# Thirteen Square Ångströms of Argument: Charge Beside Grease on a Small Helical Site

How does a small protein hold on to a surface where a greasy strip lies right beside charged side chains of both signs? That is the problem this site poses. The strip rewards nonpolar contact, but the acids and bases around it each want an opposite charge or a hydrogen-bonding partner. A binder has to serve both at once.

The target is a DUF2188 domain-containing protein from unclassified Devosia, and the binder is an 88-residue minibinder. No one has measured binding here: structures and outcomes alike are computed predictions.

Target sequence: MTIYRLIPSAPPEDAGWQLALNHGEVVVRAHSTGEARAVAALEEASIRAHGVPPTTTQVVASAFRNEKLYTVKQDDSGAFDDAGPVRVLRGEFLFPVGYEGLKID

Starting binder sequence: SNLDSPADLAAQVTAVSEAVVREYEKTGDPELASKRGIAKAQEFASRISIDNYNKLMAAVDYLKFHFKDGDPLSVEEVLRRIREVMQQ

On the target, A38, V39 and L42 form the nonpolar strip, with E35, R37, R65 and E67 as charged neighbors and H31 and S32 in a nearby loop. The starting binder meets them mainly through its third helix. There, K55 and A58 touch L42, D61 forms a salt bridge with R65, Y62 hydrogen-bonds to E35, F65 lies against R37, R65 and E67, and K68 pairs with E67. From the fourth helix, R81 reaches H31 and E35, while V85 and M86 add nonpolar contact. This design is the first incumbent.

## K35D

Assume K35D were introduced. Is binding to the target predicted to drop?

Yes, it is predicted to drop, and the incumbent stays. K35 sits on the binder's second helix and has no steady contact with the target, and D35 has none either. The swap reverses a charge, but the contacts do not explain the loss.

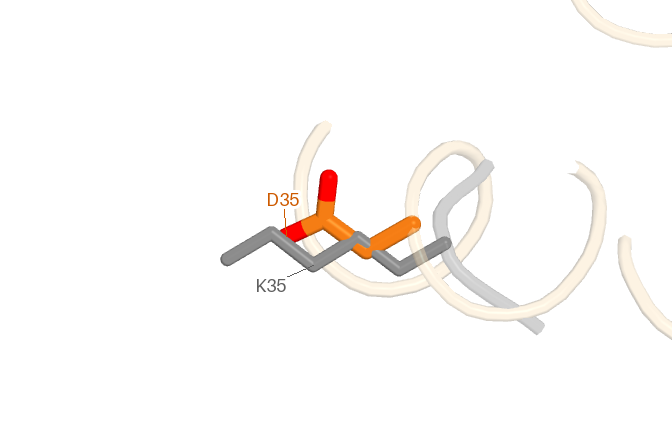
K35D in close-up, with the old side chain gray, the new one orange and any target residues blue; none is close enough to be drawn. Only one of the repeated predictions is pictured each time, with dashes for its possible hydrogen bonds; the text follows the consensus of the predictions, so the two can differ.

## V21I/Q42E/S74T

Can you tell me whether V21I/Q42E/S74T improves or worsens binding to the target?

It worsens it, by a large predicted margin, so the incumbent is kept. V21 is on the first helix, Q42 on the second and S74 in a loop, and none of them steadily touches the target. With all three changed, the model no longer settles on a reliable placement for the binder. Nothing at the interface says why, or which swap matters.

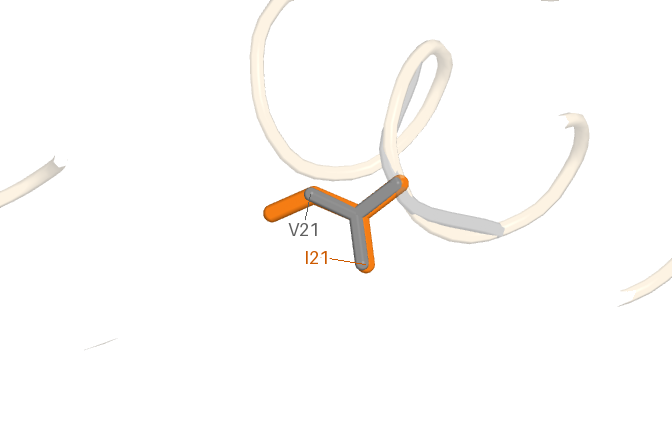
V21I, laid onto the earlier design's pose, with no target residue close enough to be drawn.

## D61Q

Is binding gained or reduced with D61Q?

Reduced, and the predicted loss is large; the incumbent stands. D61, on the third helix, packs against the target's R65 and forms a salt bridge with it. Q61 is polar but uncharged, so it cannot replace that ionic pairing, which probably contributes to the loss of a dependable predicted pose.

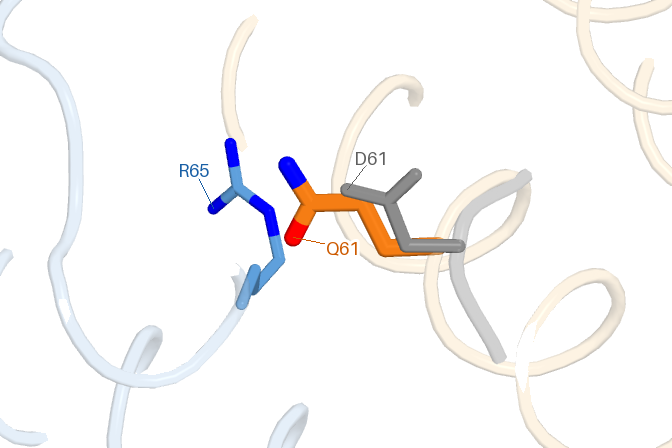
D61Q, laid onto the earlier design's pose, near the target's R65.

## S34K

Assume S34K were introduced. Is binding to the target predicted to drop?

No, it is predicted to rise, and S34K joins the incumbent. Neither S34 nor K34, on the second helix, has a steady target contact. The visible gain is elsewhere: the binder's K64 now forms a salt bridge with the target's E67. How a swap at position 34 leads to that is not clear from the contacts.

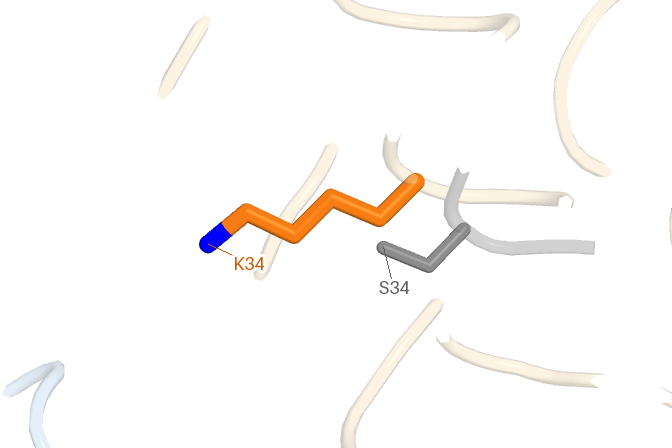
S34K, with no target residue close enough to be drawn.

## Y53Q/D69H/R81E

Can you tell me whether Y53Q/D69H/R81E improves or worsens binding to the target?

It worsens it, with a large predicted loss, and the incumbent is unchanged. Before the swaps, Y53 lies against V59, D69 hydrogen-bonds to T33, and R81 contacts H31 and pairs with E35. Afterward no trustworthy interface remains. E81 would bring a negative charge toward the target's negative E35, a plausible source of trouble, but the three swaps cannot be separated.

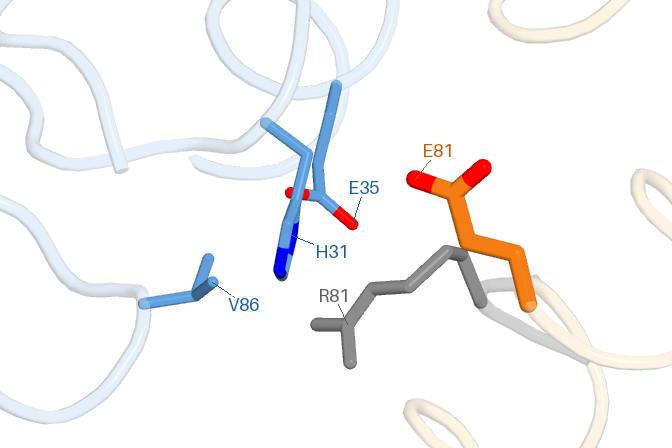
R81E, laid onto the earlier design's pose, near the target's H31, E35 and V86.

## A58F

Is binding gained or reduced with A58F?

Reduced, by a large predicted margin, and A58 is retained. This small third-helix residue rests against the target's L42. F58 offers more nonpolar surface, but it is also much bulkier, and the predicted pose becomes unreliable. A likely reading is that this version of the interface lacks room for the ring.

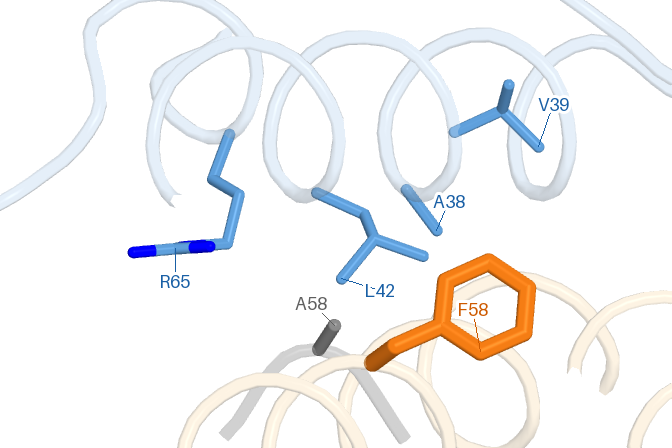
A58F, near the target's A38, V39, L42 and R65.

## I50Q

Assume I50Q were introduced. Is binding to the target predicted to drop?

Yes, it is predicted to drop heavily, and the incumbent holds. I50, near the start of the third helix, only grazes the target's P54. Q50 replaces a nonpolar side chain with a polar one, a poorer match for proline, yet so light a contact hardly accounts for losing the whole predicted pose.

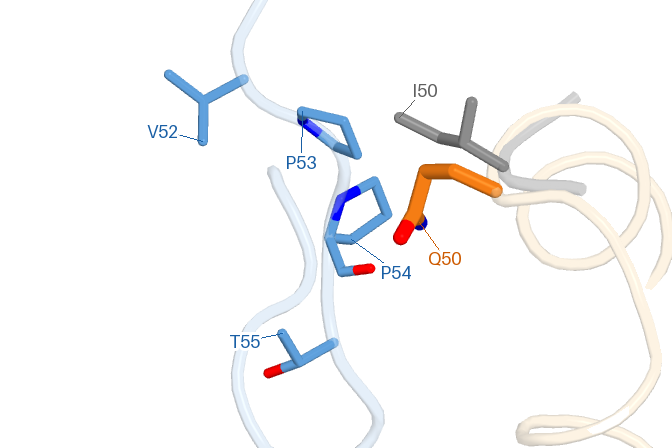
I50Q, laid onto the earlier design's pose, near the target's V52, P53, P54 and T55.

## A45I/Y62H/L73V

Can you tell me whether A45I/Y62H/L73V improves or worsens binding to the target?

It worsens it, again with a large predicted loss, and nothing is carried forward. A45 has no steady target contact and L73 only skims H31 and S32. Y62 does much more, packing against G34, E35 and A38 and hydrogen-bonding to E35. H62 has a smaller ring and may cover less of that surface, but the joint result cannot single it out.

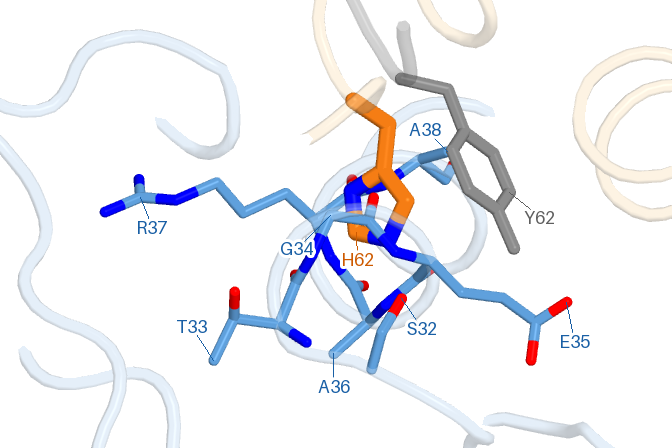
Y62H, laid onto the earlier design's pose, near target residues S32 through A38.

## I50M/K55Q/D71F

Is binding gained or reduced with I50M/K55Q/D71F?

Reduced, and by a wide predicted margin, so the incumbent remains. All three positions make only slight contact beforehand: I50 with P54, K55 with L42, and D71 with S32. After the swaps the model finds no dependable arrangement. The old contacts are too faint to explain a loss of this size, and the blame cannot be divided.

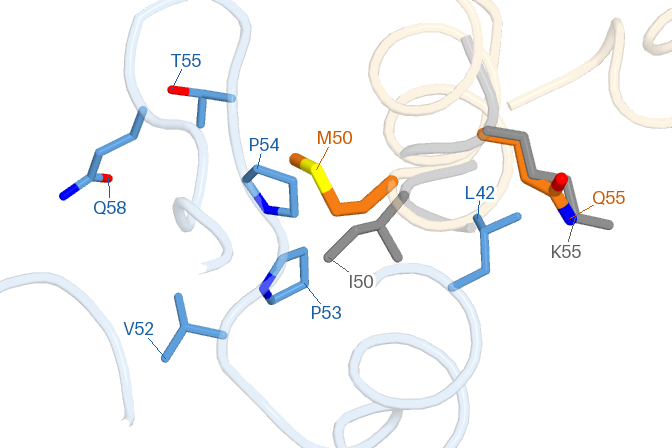
I50M and K55Q, laid onto the earlier design's pose, near the target's L42, V52, P53, P54, T55 and Q58.

## D61G

Assume D61G were introduced. Is binding to the target predicted to drop?

Yes, a large drop is predicted, and D61 stays. The incumbent's D61 packs against R65 and forms a salt bridge with it. G61 has no side chain with which to do either. As in the D61Q round, the likely cost is the lost partner for R65's positive charge.

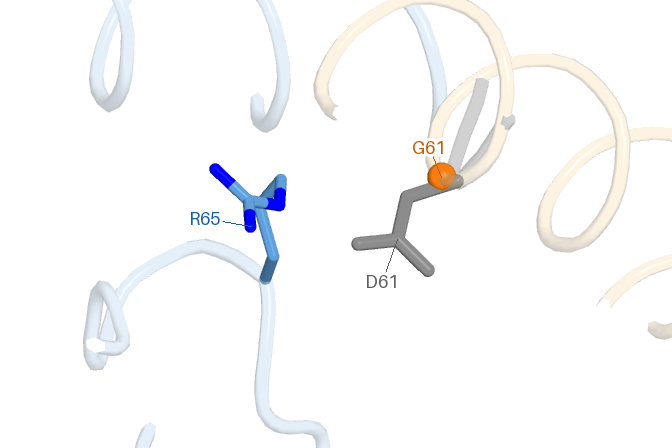
D61G, laid onto the earlier design's pose, near the target's R65.

## A15L/A58F/K64Y

Can you tell me whether A15L/A58F/K64Y improves or worsens binding to the target?

It improves it, according to the prediction, and all three swaps join the incumbent. F58 now packs against A38, V39 and L42, where A58 reached only L42. The binder's pose shifts too: I50 meets A49, D61 adds A38, and F65 adds G34. There are costs, since K64's salt bridge with E67 disappears and Y62 gives up G34 and A38.

A58F did badly alone, so the shifted pose, the companion swaps or the changed background may make room for the ring. L15 and Y64 have no steady target contact, and the credit cannot be assigned to any one swap.

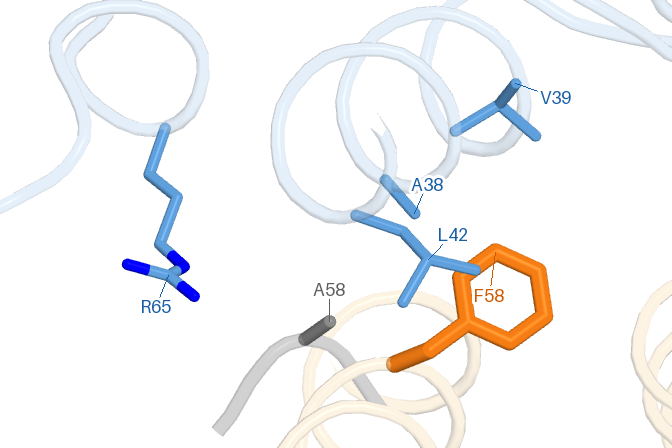
A58F, near the target's A38, V39, L42 and R65.

## K34N/R81P/Q88L

Is binding gained or reduced with K34N/R81P/Q88L?

Reduced, in the prediction, and the incumbent is kept. K34's light touch on R65 goes, R81's packing on H31 gives way to a faint P81 contact with E35, and Q88 loses its hydrogen bond to the backbone of V86. Y62 also loses its hydrogen bond to E35. L88 cannot make a side-chain hydrogen bond, which may be part of the cost, but the swaps came together.

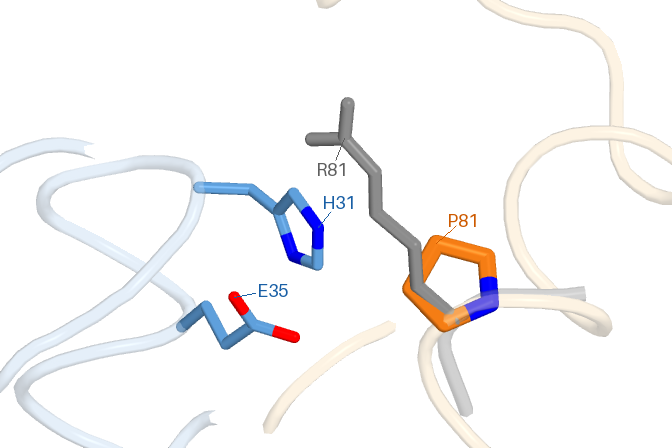
R81P, near the target's H31 and E35.

## D61V/Y62N/R81T

Assume D61V/Y62N/R81T were introduced. Is binding to the target predicted to drop?

Yes, and the predicted drop is large; the incumbent stands. In it, D61 packs against A38 and R65 and pairs with R65, Y62 packs against and hydrogen-bonds to E35, and R81 lies on H31. V61 suits a nonpolar neighbor but cannot answer R65's charge, a probable weakness. The shares of the other two swaps remain unknown.

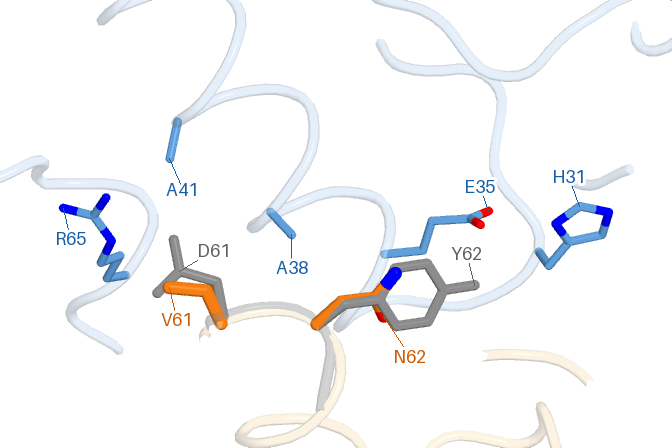
D61V and Y62N, laid onto the earlier design's pose, near the target's H31, E35, A38, A41 and R65.

## D61N

Can you tell me whether D61N improves or worsens binding to the target?

It worsens it, with a large predicted loss, and D61 remains. This is a telling comparison, because N61 is nearly the same size as D61 and still polar. What it lacks is the negative charge. The result therefore suggests that the salt bridge with R65 matters, beyond simply filling the space beside A38 and R65.

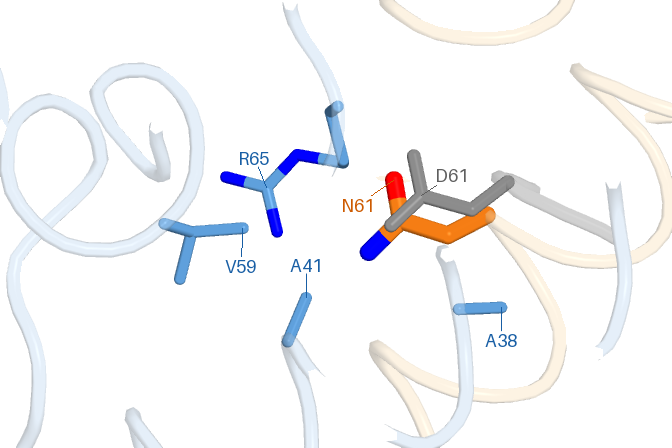
D61N, near the target's A38, A41, V59 and R65.

## K34R/D61E/R81K

Is binding gained or reduced with K34R/D61E/R81K?

Reduced, by a large predicted margin, and none of the swaps is kept. Each one preserves charge: K34 lightly touches R65, D61 packs on A38 and pairs with R65, and R81 packs on H31. The sign of the charge is evidently not enough for this combination. E61's longer side chain may fit less well, but the other swaps leave that unsettled.

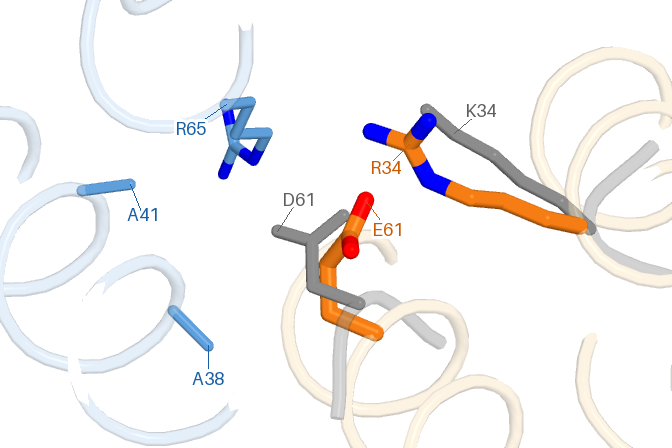
K34R and D61E, near the target's A38, A41 and R65.

## R81N

Assume R81N were introduced. Is binding to the target predicted to drop?

No, it is predicted to rise, and R81N joins the incumbent. R81, on the fourth helix, packs against H31; the shorter, neutral N81 keeps that packing and adds a hydrogen bond to H31. D71 also gains contact with S32, while Y62 loses its hydrogen bond to E35. The new polar contact with H31 plausibly outweighs that loss.

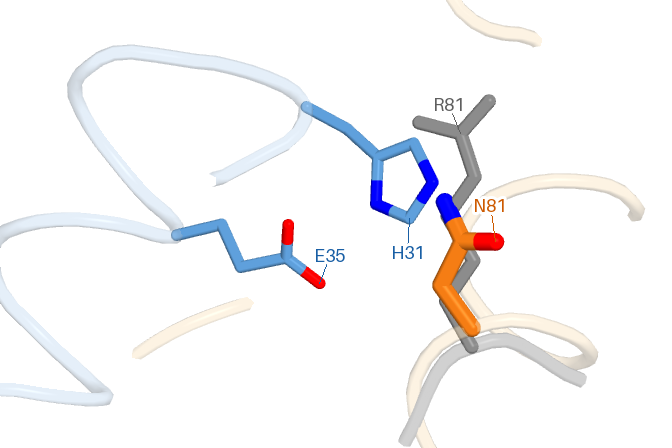
R81N, near the target's H31 and E35.

## V85L

Can you tell me whether V85L improves or worsens binding to the target?

Neither; the prediction is about level, so V85 stays. V85, on the fourth helix, packs against the target's V86, and L85 does the same. Both are nonpolar, and the slightly larger side chain reaches no additional target residue, which fits the flat result.

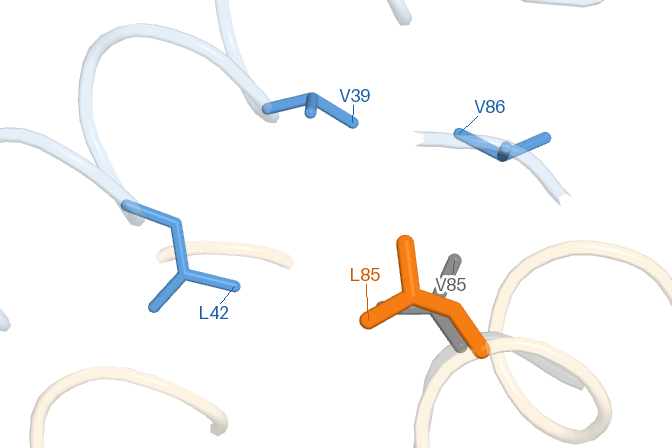
V85L, near the target's V39, L42 and V86.

## F65W

Is binding gained or reduced with F65W?

Neither; it is predicted to stay about the same, and F65 is retained. F65 packs against G34, R37 and R65. W65 keeps all three and adds E67, but the wider aromatic surface brings no clear predicted benefit. Either ring seems to serve here.

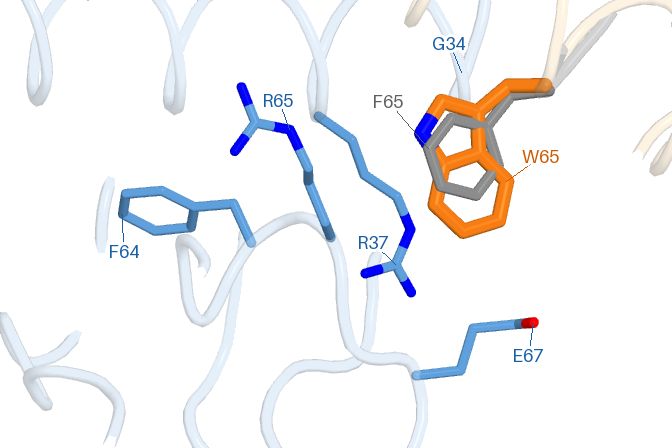
F65W, near the target's G34, R37, F64, R65 and E67.

## The design that stands

The overall best is the incumbent from the R81N round, carrying A15L, S34K, A58F, K64Y and R81N. It is predicted to bind far better than the starting design, with a confident computed interface.

Final binder sequence: SNLDSPADLAAQVTLVSEAVVREYEKTGDPELAKKRGIAKAQEFASRISIDNYNKLMFAVDYLYFHFKDGDPLSVEEVLRNIREVMQQ

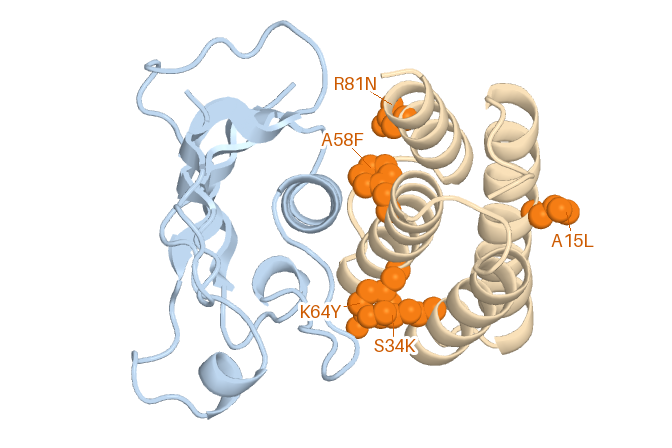
The whole final complex, with the target pale blue, the binder pale orange, and the side chains that differ from the start shown as orange spheres.

## What this target wants from a binder

The predictions favor a third helix that combines nonpolar and charged contacts. Position 61 is the clearest case. D61 pairs with the target's R65, and Q, G and N each fare far worse alone. V and E also fail, though only alongside other swaps, so a short, negatively charged side chain is the safest choice.

Position 58 faces the strip of A38, V39 and L42. A large aromatic side chain can cover it, but only in a suitable setting: F58 fails alone and appears in a better design with A15L and K64Y. Position 65 wants an aromatic ring beside G34, R37 and R65, and F and W look equivalent. Y62 packs on E35 in the final design; both replacements tried there failed in company, so keeping Y is prudent rather than proven.

On the fourth helix, position 81 favors N, which packs on and hydrogen-bonds to H31. E, P, T and K all appear in losing combinations, so their individual effects are uncertain. Position 85 needs a modest nonpolar side chain against V86, and V and L do equally well. Q88 hydrogen-bonds to the backbone of V86, and K68 pairs with E67, so both are sensible to keep.

What to avoid is most clearly the loss of negative charge opposite R65. It is also wise not to add bulk against the nonpolar strip without checking that the pose can accommodate it. One blemish remains for future work: D69 sits near the target's E67, and the two carry like charges. Finally, swaps far from the interface are not automatically safe, since K35D is predicted to hurt without touching the target at all.